Engineer: The target is the addiction module toxin RelE from Vibrionaceae: MIKIEFNLEQEHIRWFAEMHQLNSDILRRHILPKIRSGSYSIDIDYCEKTNSGIILSNLGHRVGSLTVFDTQSIK

The starting design is a 71-residue minibinder: SAAARRMAIALGIAENSMRKFSRLVRTASPKAKRAFRKLRAQYEKLKRTGSEADLREFKRLKSAVRRALRQ

Where do they meet?

Analyst: Binder helix 1 lies across target Leu22, Ile44, Tyr46 and Val68, with polar contacts around Ser24. Helix 3 faces the target's acidic Asp43, Asp45 and Glu48. Every structure and effect on binding here is computed by a predictive model, not measured. Each variant edits the best design so far, the template.

Engineer: What does R23Q do?

Analyst: Predicted binding is essentially unchanged. Neither arginine nor glutamine keeps hold of the target from this helix 1 position, and the template stays.

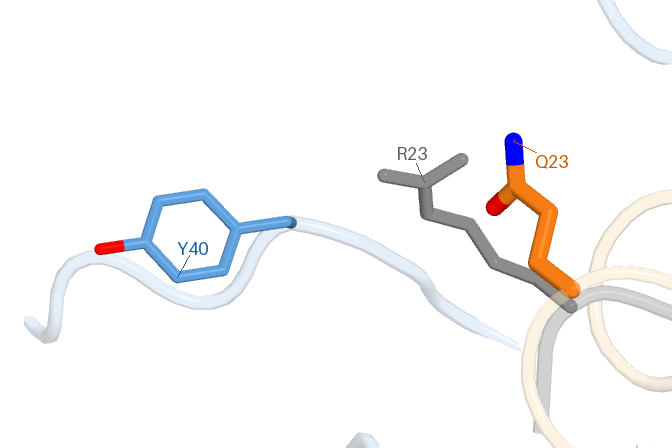
R23Q near target Tyr40, with the old side chain gray, the new one orange and target residues blue. The close-ups each come from a single predicted structure, whose polar contacts are dashed; the text goes by what most predictions agree on, which may be fewer bonds.

Engineer: And K62V, on helix 3?

Analyst: The calculation disfavors it. Binder Lys62 forms salt bridges with target Asp43 and Asp45 and hydrogen-bonds to the Ile44 backbone. Short, uncharged valine does neither, and binder Ser17 also loses its bond to target Asp43.

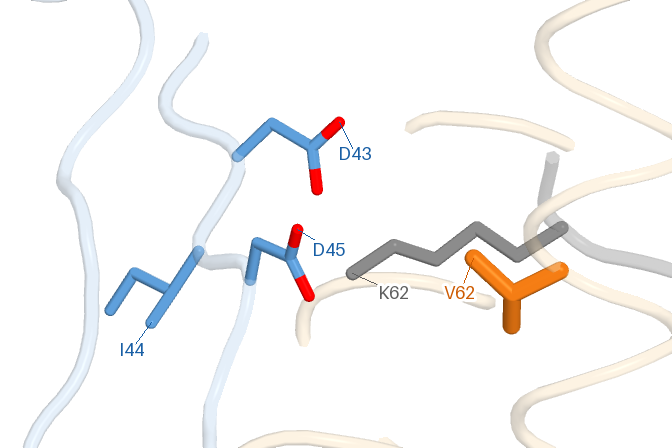
K62V beside target Asp43, Ile44 and Asp45.

Engineer: How does E15D fare?

Analyst: It is inferior by the score. On helix 1, aspartate keeps both glutamate's charge and its hydrogen bond to the target's Ser24 backbone, so the contacts leave this loss unexplained.

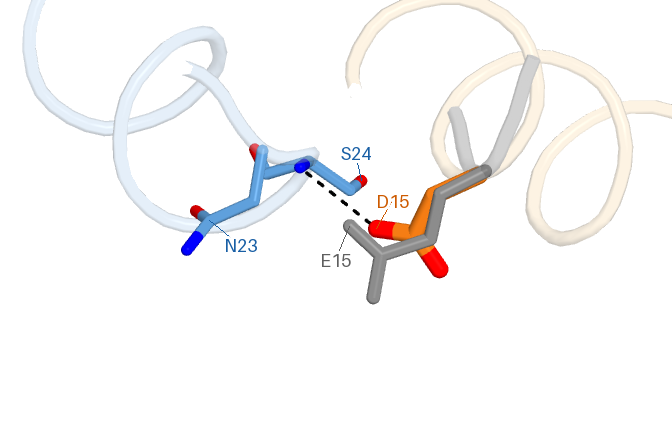
E15D with target Asn23 and Ser24.

Engineer: What about K62R?

Analyst: That brings a large predicted loss. Arginine is still positive, but it only grazes target Asp43 and Ile44, without lysine's salt bridges or backbone bond. Its broad, flat head probably fits poorly where a compact amine sits.

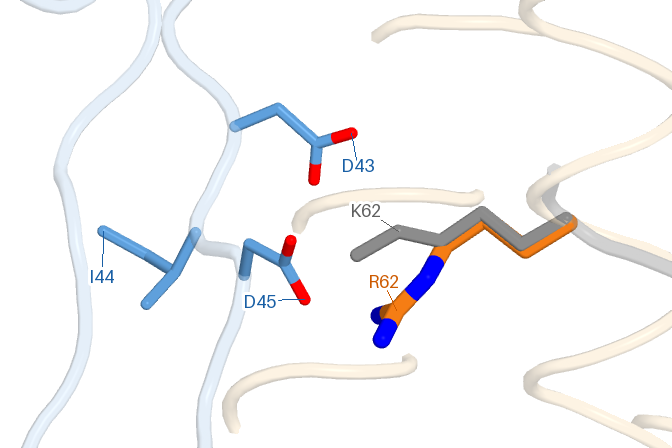
K62R alongside target Asp43, Ile44 and Asp45.

Engineer: What happens with R23F?

Analyst: The score is about level. Phenylalanine offers an aromatic ring but, like arginine, finds no lasting partner on the target.

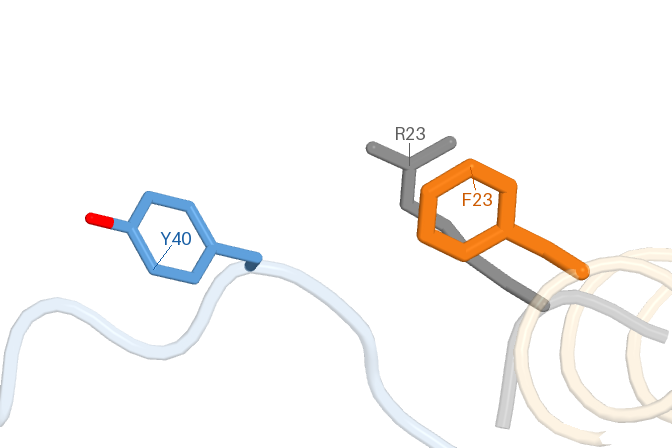
R23F and target Tyr40.

Engineer: And R23Y?

Analyst: Again, predicted binding is about the same. Adding a hydroxyl to the ring secures no contact either, so the template keeps Arg23.

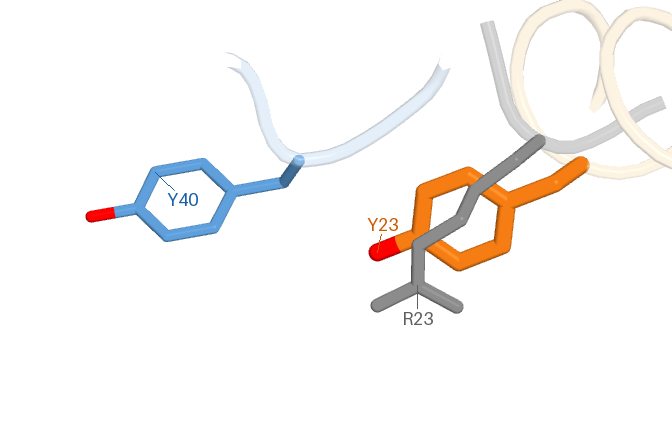
R23Y and target Tyr40.

Engineer: What comes of G12H?

Analyst: This variant is far less likely to bind, by the model. Binder Gly12, on helix 1, just brushes target Leu22, Asn23 and Ser24. With histidine, the model cannot place the binder reliably. There may be no room for a ring, though that is only an inference.

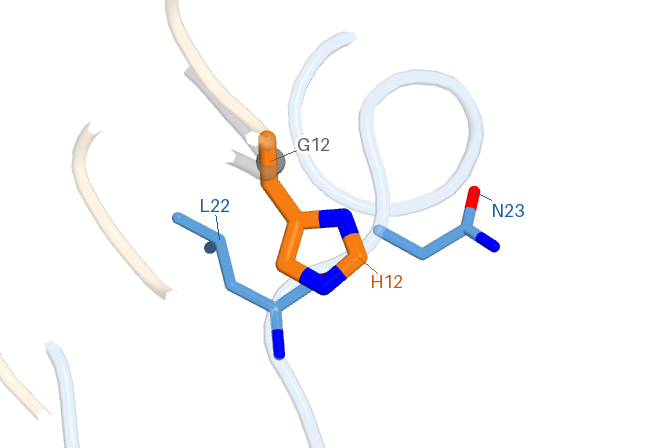
G12H next to target Leu22 and Asn23.

Engineer: How about reversing a charge with E15K?

Analyst: Predicted binding is sharply reduced. Lysine gives up the bond to the target's Ser24 backbone. Binder Asn16 also loses its hydrogen bond to that serine, and binder Lys20 comes off target Ser41, suggesting a disturbance along the helix.

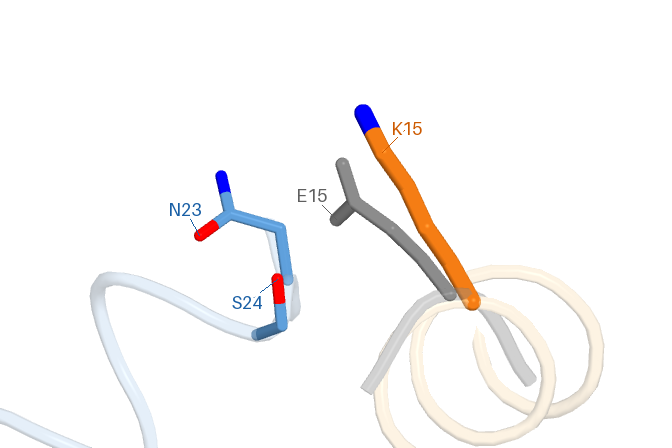
E15K near target Asn23 and Ser24.

Engineer: What does I13F give?

Analyst: A predicted gain, and it becomes the template. Binder Ile13, on helix 1, rests against target Leu22, Ile44 and Tyr46. Phenylalanine keeps those and reaches Leu27, Leu66 and Val68, so the larger ring appears to fill this hydrophobic pocket more completely. Binder Lys20 also picks up contact with target Ile42.

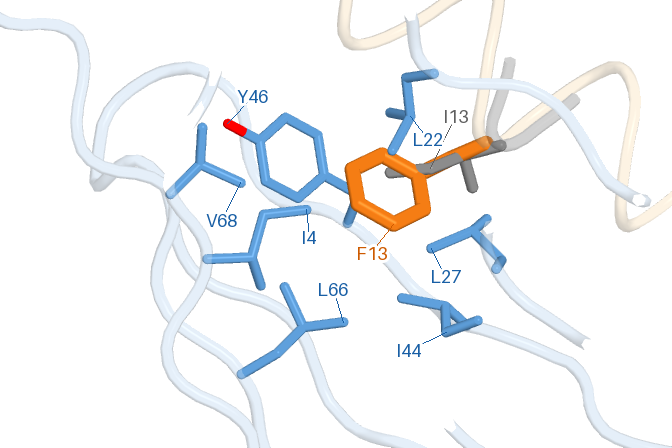
I13F among target Ile4, Leu22, Leu27, Ile44, Tyr46, Leu66 and Val68.

Engineer: On that template, what does N16I do?

Analyst: It is disfavored by the calculation. Isoleucine on helix 1 still touches target Ser24 and Leu27, but cannot make asparagine's hydrogen bond to the serine, which plausibly accounts for the cost. Farther off, the bond from binder Arg5 to target Gln72 disappears.

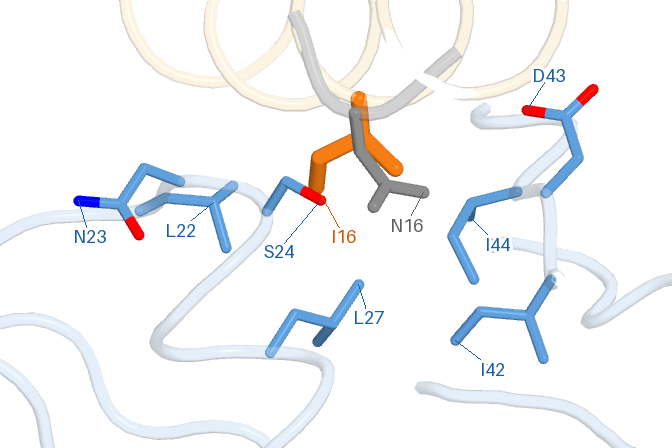
N16I amid target residues including Ser24, Leu27 and Ile42.

Engineer: And E52Q?

Analyst: The calculation has no real preference, so the edit is not kept. Binder Glu52, on helix 3, has no persistent partner, while glutamine leans on target Glu48. The bond between binder Arg5 and target Gln72 is lost here too.

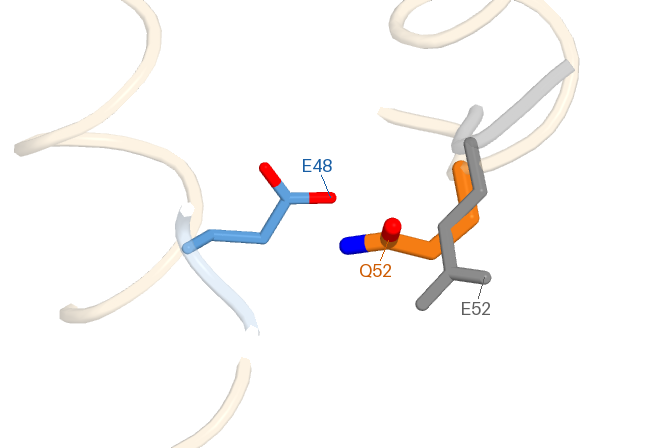
E52Q beside target Glu48.

Engineer: Where does K59E land?

Analyst: It is far inferior by the score. From helix 3, binder Lys59 pairs with target Glu48 and hydrogen-bonds to the Tyr46 backbone. Glutamate loses both and puts negative charge near target Asp45. Binder Glu52 also ends up near target Glu48, and binder Arg56 near target Lys49, so repulsion probably compounds the lost bonds.

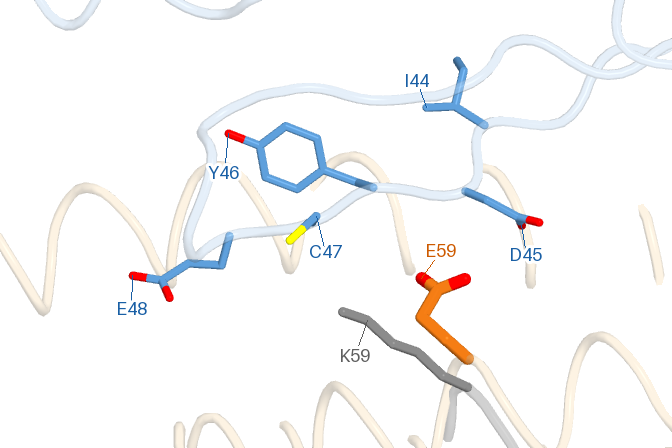
K59E with the target stretch from Ile44 to Glu48.

Engineer: What is the effect of R5T?

Analyst: Predicted binding hardly moves, and the template stands. Binder Arg5, early in helix 1, makes a salt bridge with target Asp70 and a hydrogen bond with Gln72, whereas threonine merely skims them. Either those bonds matter little, or a new contact between binder Ala10 and target Glu48 compensates.

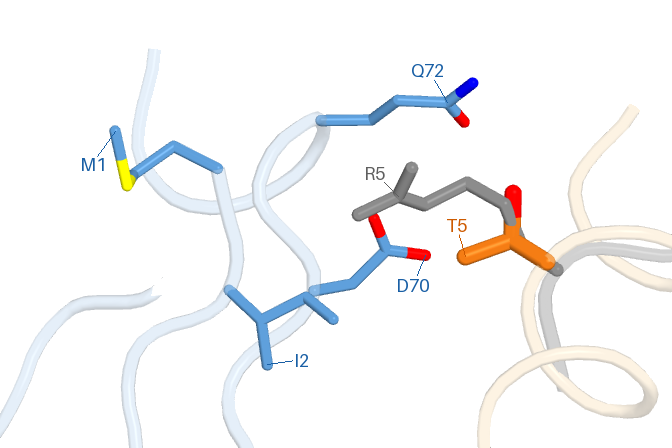
R5T near target Met1, Ile2, Asp70 and Gln72.

Engineer: How does I9L compare?

Analyst: It roughly ties by the score, so the template keeps Ile9. Leucine at this helix 1 position holds on to target Val68 and trades Tyr46 for Ile2 and Leu22, while binder Ala10 meets target Glu48. It looks like an even exchange of hydrophobic contacts.

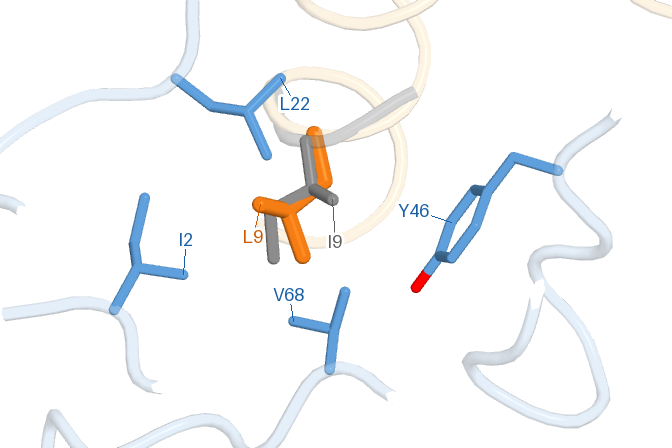
I9L among target Ile2, Leu22, Tyr46 and Val68.

Engineer: What about E15V?

Analyst: Predicted binding is reduced. Valine leaves target Ser24, and binder Asn16 loses its hydrogen bond there. Binder Arg19 swaps packing for a bond to that serine, and binder Phe21 and Glu52 engage target Asp43 and Lys49 respectively, without making up the difference. Taken with the aspartate and lysine variants, this suggests that glutamate's length and charge both matter.

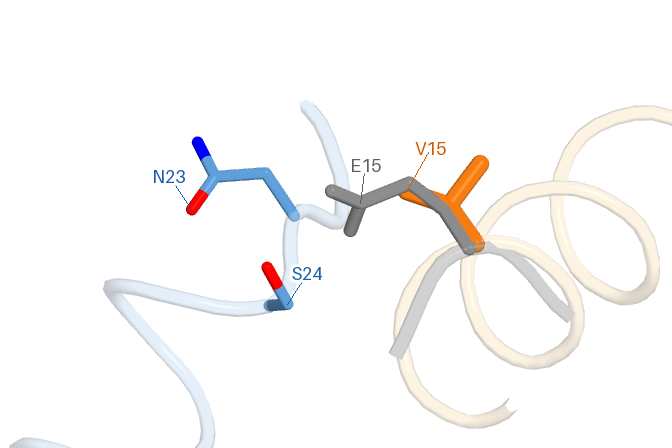
E15V beside target Asn23 and Ser24.

Engineer: And K62W?

Analyst: The model rates it less likely to bind. Tryptophan lies against target Asp43, Ile44 and Asp45, but lysine's salt bridges and backbone bond are gone. Binder Lys20 gains hydrogen bonds, while binder Arg5, Glu15 and Asn16 each lose one. Covering this acidic patch seems a poor substitute for pairing with it.

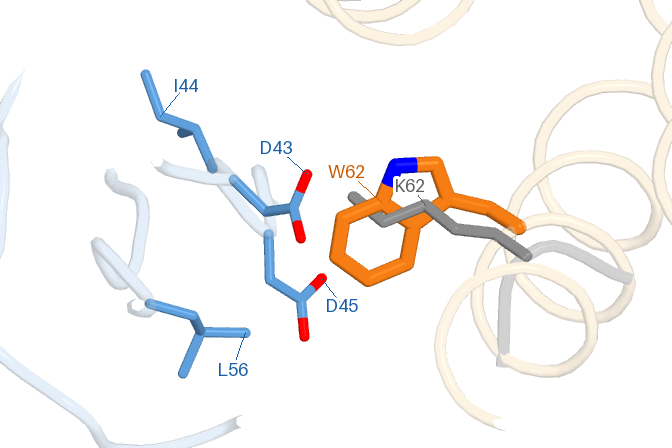
K62W with target Asp43, Ile44, Asp45 and Leu56.

Engineer: What does K20H do?

Analyst: The calculation favors it, making it the new template. Binder Lys20, on helix 1, lies along target Ser41, Ile42 and Asp43 and bonds to the Ser57 backbone. Histidine keeps that packing, adds target Asn58, and hydrogen-bonds instead to Ser41 and the Ile42 backbone. A ring able to donate and accept hydrogen bonds may suit these polar loops. Binder Ala10, Phe21 and Arg23 also gain contact with target Glu48, Asp43 and Tyr40 respectively, though binder Arg5 loses its bond to target Gln72.

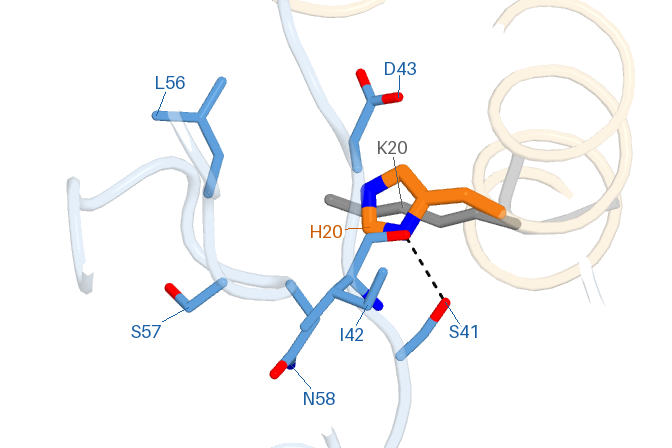
K20H among target Ser41, Ile42, Asp43, Leu56, Ser57 and Asn58.

Engineer: Which design is best overall?

Analyst: I13F/K20H, which is far superior to the start by the score and has a confidently predicted interface: SAAARRMAIALGFAENSMRHFSRLVRTASPKAKRAFRKLRAQYEKLKRTGSEADLREFKRLKSAVRRALRQ

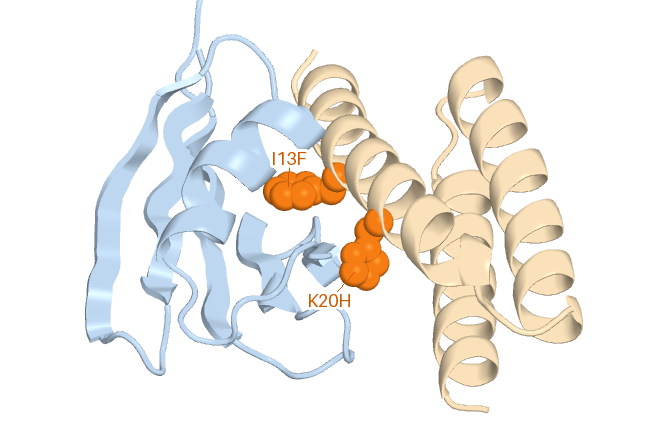
The final complex, with the target pale blue, the binder pale orange and the I13F/K20H side chains as orange spheres.

Engineer: So what does this target want from a binder?

Analyst: On helix 1, the predictions favor a large hydrophobic ring at position 13 for the pocket around target Ile44 and Tyr46, and histidine at 20 for the loop at target Ser41. They prefer binder Glu15 and Asn16 hydrogen-bonding to target Ser24. On helix 3, they favor lysines at 59 and 62 facing the target's acidic residues, and even arginine is no replacement at 62. Binder positions 5, 9, 23 and 52 tolerate the edits tried, without predicted benefit. By the model, the things to avoid are bulk in place of Gly12, negative charge at 59, and replacing the hydrogen-bonding side chains at 15, 16 or 62 with hydrophobic ones.